The site on this ArsR family transcriptional regulator from Halobacteria posed a mixed chemical problem. An exposed strand edge offered backbone groups in need of hydrogen-bond partners, while the neighboring helices set hydrophobic side chains among acidic ones. A binder had to cover the oily surface without stranding the polar groups beside it.

All structures and binding effects described here were computed, and none was measured in an experiment.

Target sequence: MDPTSSQRYRRHSREDPRHETFQDDDVIQRVLEPLDDPDCLEILDAIDEEPLSAREIAETCDLPLSTSYRKLELLVDAGIVAQGVRLSSSGSHTSEYERLVDDVKLSVTPDGFTLRISRRDVDRR

Starting minibinder, 75 residues: MEEEKVPAFRFKISLIFEFPDGTVITLYKDGDSYYVEFNGKTYKIDKEVAKQIAEYAEKYFGDEIFREAVKILLR

Predicted complex (target, then binder):
Amino acid sequence: MDPTSSQRYRRHSREDPRHETFQDDDVIQRVLEPLDDPDCLEILDAIDEEPLSAREIAETCDLPLSTSYRKLELLVDAGIVAQGVRLSSSGSHTSEYERLVDDVKLSVTPDGFTLRISRRDVDRR
Amino acid sequence: MEEEKVPAFRFKISLIFEFPDGTVITLYKDGDSYYVEFNGKTYKIDKEVAKQIAEYAEKYFGDEIFREAVKILLR
């Protein structure tokens, strides 16, 4: 008996775990919300090739640091960005942010919405 | 300065409209260009045509999620 049954993910693709499918409107909206924000999109572009710290993001995107943290929180809550730890050569710790998502497809039908997310293969980068 | 602006448009959204009569229209952006797919054929369109298609589809799918997705696409 498998105790890890997730009813929210029953319609996922069997071919590739890098693709996730959602049909819950609240989940879909939480993912789309930051993607409608120009600052969030600019942050995604800034971390497209490598993870960056919040300070580096704020500098690259010309945003106040506090704004950058708020936008990053939205992206992390949506599952679009992952927060990790960067260990400098001096041994200090800094949060860094990594982009997890390549694209999104929204199917719009009379029966509702289906969102399909293509996640990045960070091990193959 | 000669800035070769490589499109960093790695993030893509596609809208697949499935109308009640069975018609399927796919609207998407690739680089700075918009495209519509209909009956297995893809047509390059400008932003205004893409907007008109989205406005037509809104009559069938008018919802906050739909409008947000269209806004993201037409950015």

The starting binder paired its first strand with the target strand from Val104 to Val108 and laid its second helix against the target's helical face. Each mutant was built on the reference, the best design up to that point, and its substitutions were carried forward only if it became the new reference.

## Mutant 1: positions 14, 65 and 72

Once serine 14 to isoleucine, isoleucine 65 to asparagine and isoleucine 72 to asparagine were introduced into the binder, its predicted interaction with the target weakened sharply. Binder Ile65 had rested against target Ile28 and Phe113, binder Ile72 against target Leu32 and Leu35, and binder Ser14 had paired with the target strand. The mutant could not be placed reliably, so its contacts were unknown. Putting polar amides against hydrophobic surface was a plausible cause, although the substitutions were not separated.

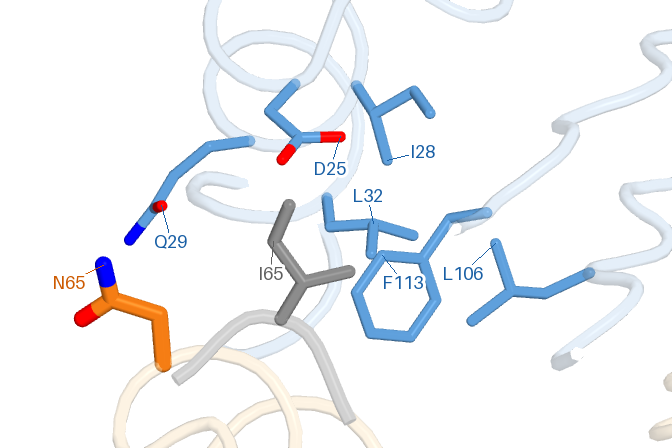
Binder isoleucine 65 to asparagine, overlaid on the earlier pose near target Ile28 and Phe113, with the old side chain gray, the new one orange and target residues blue. These views use one predicted model apiece and draw its polar contacts as dashes; a bond that most other predictions lack is treated as absent in the text.

## Mutant 2: position 18

Provided glutamate 18 to asparagine was present, the binder's hold on the target was predicted to tighten. This strand position kept its backbone pairing with target Val108 and its contact with target Thr109, and the asparagine added a hydrogen bond to the Val108 backbone. That bond, or the removal of a negative charge near an acidic target, may have outweighed the loss of contacts with target Pro38 and Pro110. This mutant became the reference.

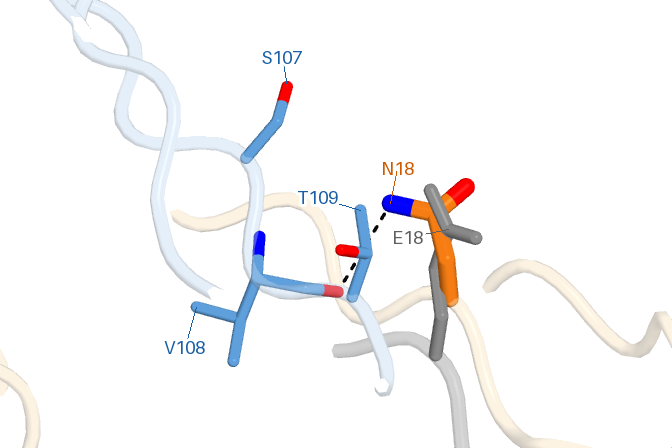
Binder glutamate 18 to asparagine, beside target Ser107, Val108 and Thr109.

## Mutant 3: positions 8, 61 and 69

Note on alanine 8 to glycine, phenylalanine 61 to valine and alanine 69 to valine: predicted binding went down. The binder's loop residue Phe61 had covered target Val108, Thr109 and Pro110, whereas the smaller valine met Val108 and Phe113. Binder Val69 pressed on target Leu32 and Leu106, which alanine had only grazed, and position 8 stayed clear of the target. Either lost ring coverage or crowding beneath the helix could have been responsible.

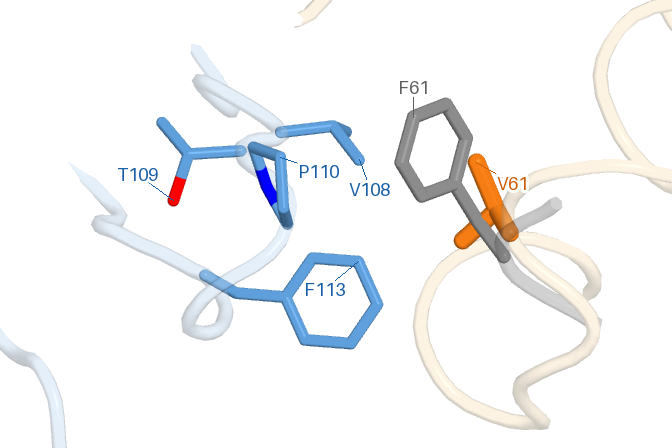
Binder phenylalanine 61 to valine, with target Val108, Thr109, Pro110 and Phe113.

## Mutant 4: positions 11, 18 and 61

For the binder carrying phenylalanine 11 to leucine, asparagine 18 to serine and phenylalanine 61 to tyrosine, the modelled association was strongly disfavored relative to the reference. Binder Leu11 retained target Leu35 and Val104 but no longer reached Leu44. Binder Ser18 lost the extra hydrogen bond to target Val108, while binder Tyr61 kept the partners of the original ring. The contacts pointed toward positions 11 and 18, though a cost of burying the tyrosine hydroxyl could not be excluded.

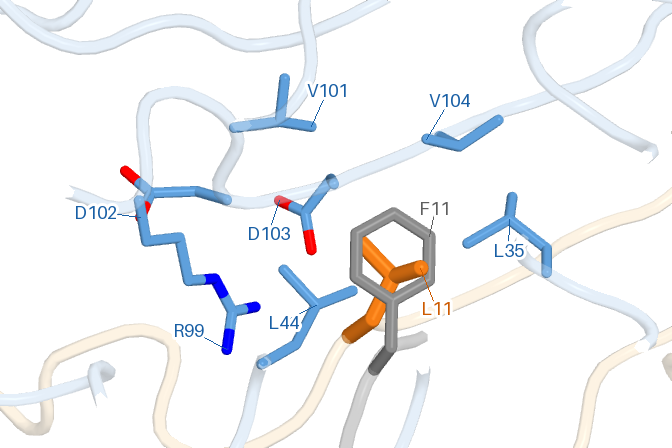
Binder phenylalanine 11 to leucine, among target Leu35, Leu44, Val101 and Val104.

## Mutant 5: positions 60, 68 and 71

Once tyrosine 60 to phenylalanine, glutamate 68 to leucine and lysine 71 to arginine were introduced, the computed interaction strengthened. On the second helix, binder Glu68 had held a negative charge close to target Asp36. Leucine removed that charge and lay against target Leu32, Glu33 and Asp36. Binder Arg71 preserved the salt bridge to target Asp36, and position 60 made no lasting contact. Relief of repulsion seemed the likeliest explanation, and all three substitutions entered the reference together.

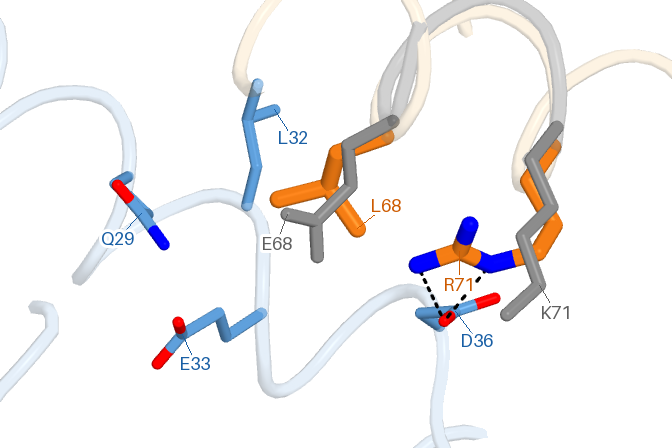
Binder glutamate 68 to leucine and lysine 71 to arginine, facing target Leu32, Glu33 and Asp36.

## Mutant 6: position 63

With aspartate 63 to tryptophan present, the binder's hold was expected to loosen. Both side chains touched target Phe113 from a binder loop, so the large ring found no new partner. The contacts did not explain the decline.

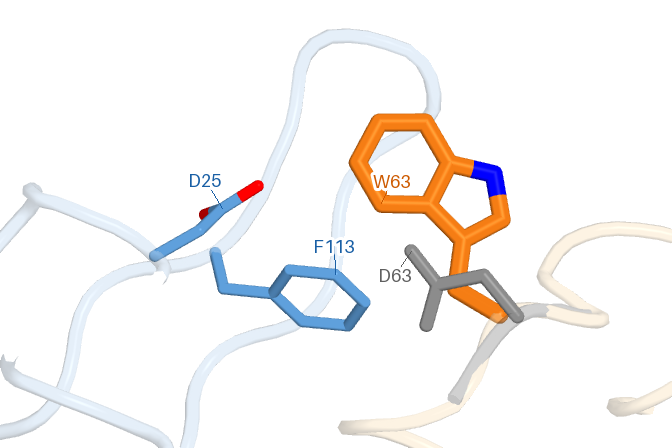
Binder aspartate 63 to tryptophan, near target Asp25 and Phe113.

## Mutant 7: position 14

Note on serine 14 to alanine: predicted binding stayed put. Alanine gave up a contact with target Lys105 but kept the backbone hydrogen bonds to target Val104 and Leu106. This suggested that the position worked through its main chain and had little need of the hydroxyl. The reference kept serine.

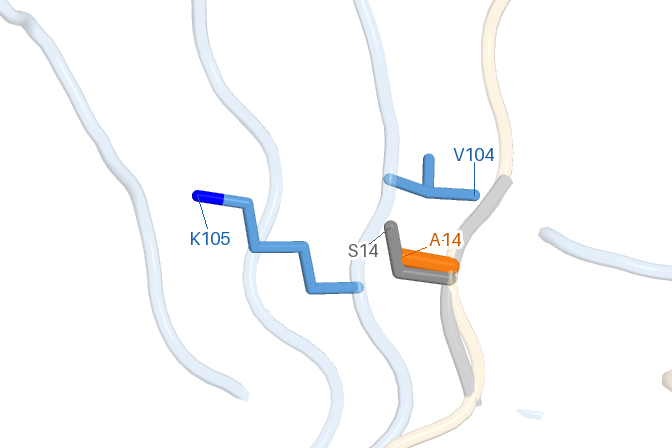
Binder serine 14 to alanine, opposite target Val104 and Lys105.

## Mutant 8: positions 15, 16, 17 and 62

For the binder carrying leucine 15 to isoleucine, isoleucine 16 to valine, phenylalanine 17 to methionine and glycine 62 to proline, the predicted association was favored over the reference. Binder Ile15 and Met17 touched target Leu106 and Val108 more lightly than their predecessors. Binder Val16 kept the strand pairing and added target Ser107, and binder Ile65 now reached target Leu106.

Branched isoleucine suits a strand, and proline may have stiffened its loop without engaging the target, but no single substitution could be credited. All four were carried into the reference.

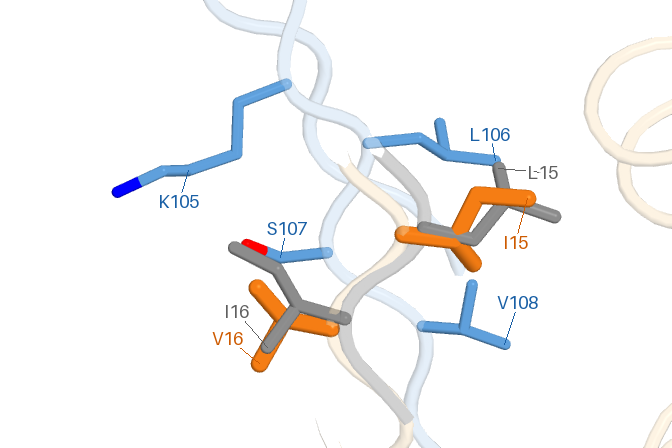
Binder isoleucine 16 to valine and leucine 15 to isoleucine, along target Lys105 through Val108.

## Mutant 9: positions 61, 68, 69 and 71

Once phenylalanine 61 to methionine, leucine 68 to serine, alanine 69 to tyrosine and arginine 71 to glutamate were introduced, the modelled interaction weakened. Binder Met61 lost target Thr109, binder Ser68 let go of the target helix, and binder Glu71 replaced the salt bridge to target Asp36 with a like charge. Binder Tyr69 gained hydrophobic contacts and hydrogen bonds to the backbone of target Val104 and Leu106, but these apparently did not cover the losses.

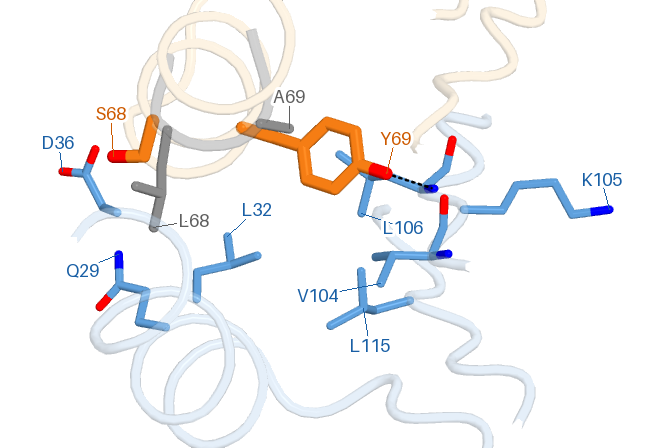
Binder alanine 69 to tyrosine and leucine 68 to serine, with target Leu32, Asp36, Val104 and Leu106.

## Mutant 10: position 68

Provided leucine 68 to phenylalanine was present, the binder's grip was predicted to loosen. The ring kept target Leu32, Glu33 and Asp36 and added Gln29, so a wider footprint was no guarantee of a better fit. A rigid aromatic group probably suited this partly polar surface less well than leucine did.

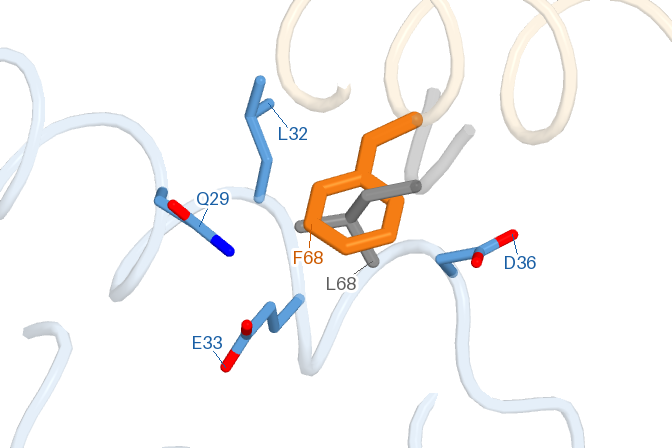
Binder leucine 68 to phenylalanine, against target Gln29, Leu32, Glu33 and Asp36.

## Mutant 11: positions 7, 17, 68 and 69

Note on proline 7 to alanine, methionine 17 to threonine, leucine 68 to tyrosine and alanine 69 to proline: computed binding went down steeply. Contacts at binder positions 7 and 17 hardly changed, and binder Tyr68 gained a hydrogen bond to target Gln29. Binder Pro69 leaned on target Leu32 and Leu106, but proline lacks the backbone hydrogen that a helix uses. A disturbed helix would fit the separation of binder Ile72 from target Leu32, and the ring at 68 may have added to the cost.

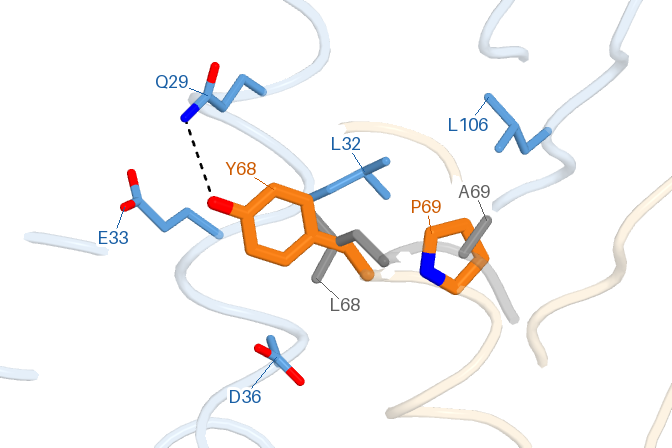
Binder leucine 68 to tyrosine and alanine 69 to proline, near target Gln29, Leu32 and Leu106.

## Mutant 12: positions 16, 17 and 18

For the binder carrying valine 16 to glutamine, methionine 17 to leucine and asparagine 18 to phenylalanine, the predicted association was on par with the reference. Binder Gln16 formed a hydrogen bond to target Ser107, and binder Leu17 and Phe18 settled against target Val108. The asparagine's extra hydrogen bond disappeared, as did the contact between binder Phe66 and target Val108. Gains and losses may have cancelled, and the reference stood.

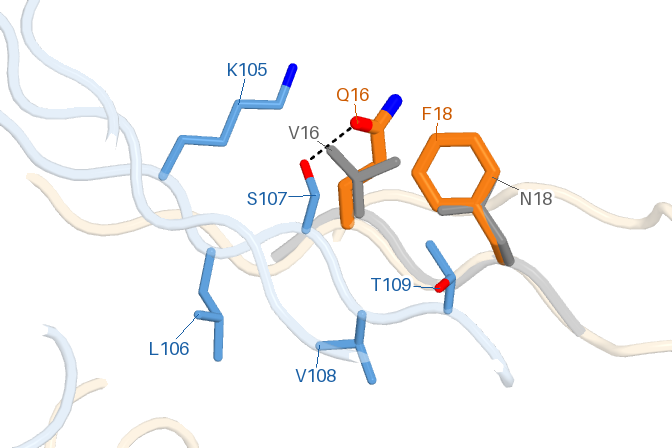
Binder valine 16 to glutamine and asparagine 18 to phenylalanine, along target Lys105 through Thr109.

## Mutant 13: positions 12, 63 and 75

Once lysine 12 to arginine, aspartate 63 to arginine and arginine 75 to asparagine were introduced, the modelled interaction persisted essentially unaltered. Binder Arg12 kept its backbone pairing and added a contact with target Asp103. Binder Arg63 made a salt bridge to target Asp25, while binder Asn75 gave up the one to target Asp36. One ion pair may simply have been traded for another.

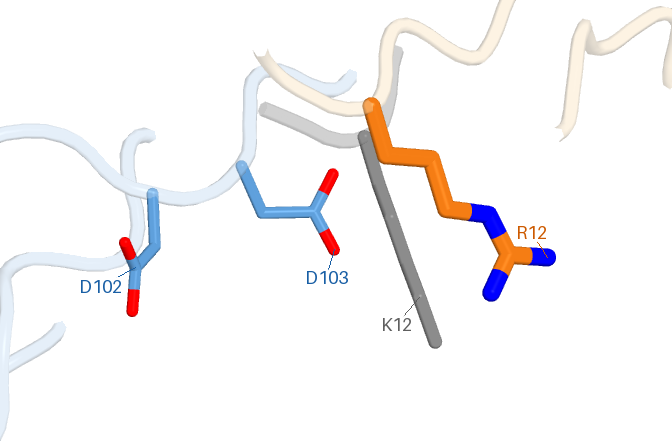
Binder lysine 12 to arginine, beside target Asp102 and Asp103.

## Mutant 14: positions 4, 20, 66 and 75

With glutamate 4 to arginine, proline 20 to arginine, phenylalanine 66 to methionine and arginine 75 to methionine present, the binder's grip was expected to hold about level. Binder position 4 remained off the interface, position 20 still met target Pro110, and position 66 still covered target Val108 and Phe113. Binder Met75 lost the salt bridge to target Asp36 but lay along target Pro38 and Leu41. The terminal charge appeared replaceable, at least in this combination.

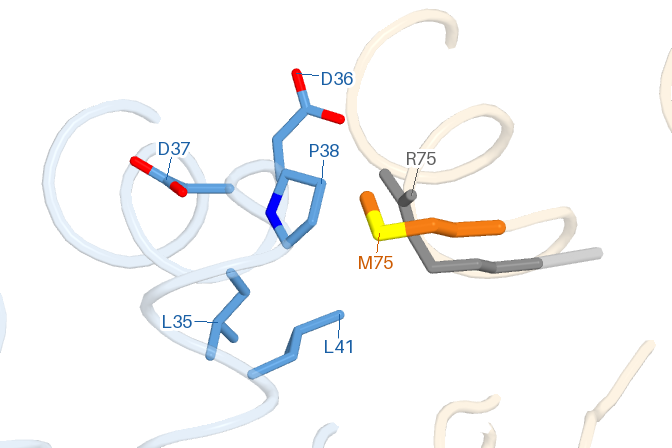
Binder arginine 75 to methionine, near target Asp36, Pro38 and Leu41.

## Mutant 15: positions 10 and 16

Note on arginine 10 to tyrosine and valine 16 to glutamine: predicted binding went up. Binder Arg10 had touched target Asp45, whereas tyrosine only brushed target Leu41. Its binder neighbors gained ground, with Phe9 reaching target Glu42 and Asp45, and Phe11 reaching target Asp103. Binder Gln16 again hydrogen-bonded to target Ser107. Since that bond had come with no net gain in mutant 12, resettling of the loop may have mattered. Both substitutions joined the reference.

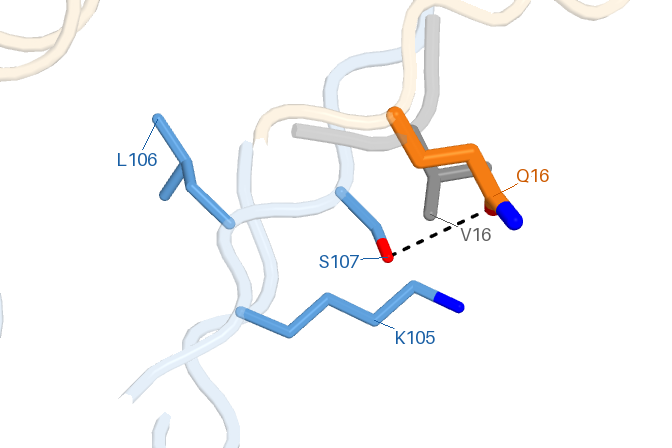
Binder valine 16 to glutamine, opposite target Lys105, Leu106 and Ser107.

## Mutant 16: positions 9, 11, 17 and 69

For the binder carrying phenylalanine 9 to valine, phenylalanine 11 to tyrosine, methionine 17 to phenylalanine and alanine 69 to leucine, the computed association was heavily disfavored relative to the reference. Binder Phe11 had sat among target Leu35, Leu44 and Val104, but tyrosine found no stable contact, perhaps because the pocket could not satisfy a hydroxyl. Binder Val9 exchanged target Leu41, Glu42 and Asp45 for Leu44, and position 17 remained marginal. Binder Leu69 put more bulk against target Leu32 and Leu106, another possible source of strain.

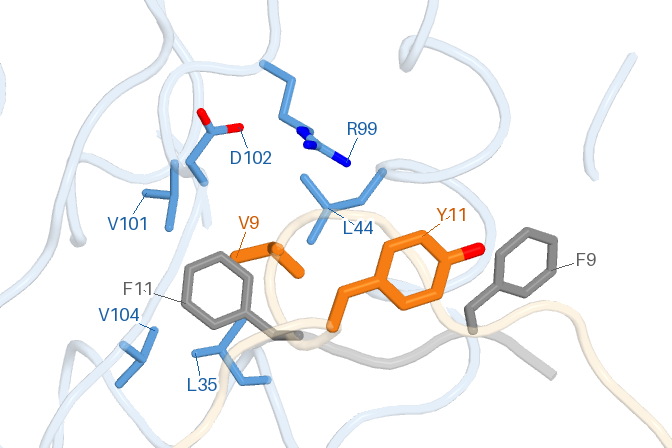
Binder phenylalanine 11 to tyrosine and phenylalanine 9 to valine, with the old binder overlaid on the new pose near target Leu35, Leu44 and Val104.

## Mutant 17: positions 16 and 64

Once glutamine 16 to threonine and glutamate 64 to tyrosine were introduced, the predicted interaction remained much the same. Binder Thr16 kept the backbone pairing but lost the side-chain contacts with target Lys105 and Ser107. Binder Tyr64 rested on target Gln29, which glutamate had scarcely reached, and hydrogen-bonded to target Glu33. Either the effects offset each other or both were small, and neither substitution was kept.

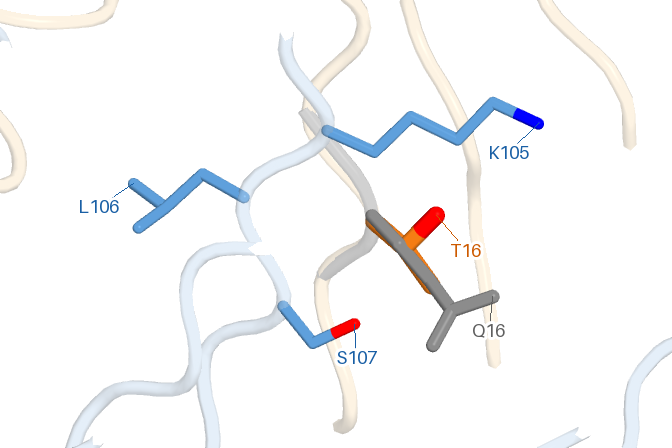
Binder glutamine 16 to threonine, beside target Lys105, Leu106 and Ser107.

## The design and the site

The best design overall was mutant 15, predicted to bind far better than the start. It had accumulated Tyr10, Ile15, Gln16, Met17, Asn18, Phe60, Pro62, Leu68 and Arg71.

Final sequence: MEEEKVPAFYFKISIQMNFPDGTVITLYKDGDSYYVEFNGKTYKIDKEVAKQIAEYAEKFFPDEIFRLAVRILLR

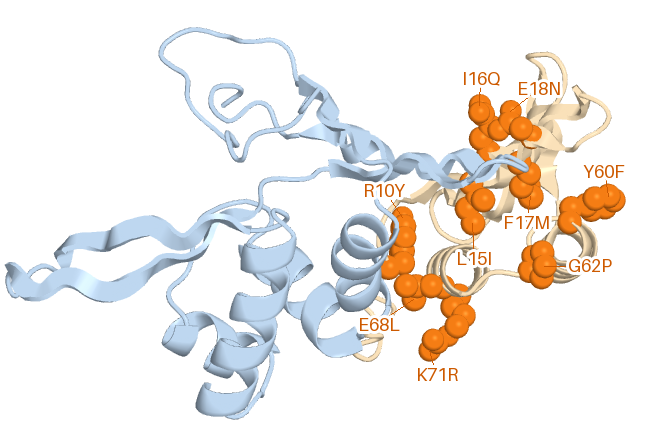
The whole final complex, with the target pale blue, the binder pale orange and side chains that differ from the start as orange spheres.

The predictions favored a binder that paired its backbone at positions 12, 14, 16 and 18 with target Val104, Leu106 and Val108. Side chains along this stretch had some freedom, and asparagine in place of glutamate at 18 was the only improvement shown in isolation.

Around the strand, the favored designs covered hydrophobic surface. Binder Phe11 sat between target Leu35, Leu44 and Val104, with binder Phe9 alongside. Binder Phe61, Ile65 and Phe66 covered the region around target Val108 and Phe113, and binder Ile72 covered target Leu32 and Leu35. Near target Asp36, the predictions favored leucine at binder position 68 and a positive side chain at 71, while the charge at 75 was negotiable.

Single substitutions argued against phenylalanine at binder position 68 and tryptophan at 63. Combined substitutions argued, less directly, against acids facing target Asp36, polar residues at binder positions 65 and 72, and replacing the phenylalanines at 11 or 61. Every mutant that replaced binder Ala69 also fared worse, so the predictions favored keeping that side chain small and compatible with a helix.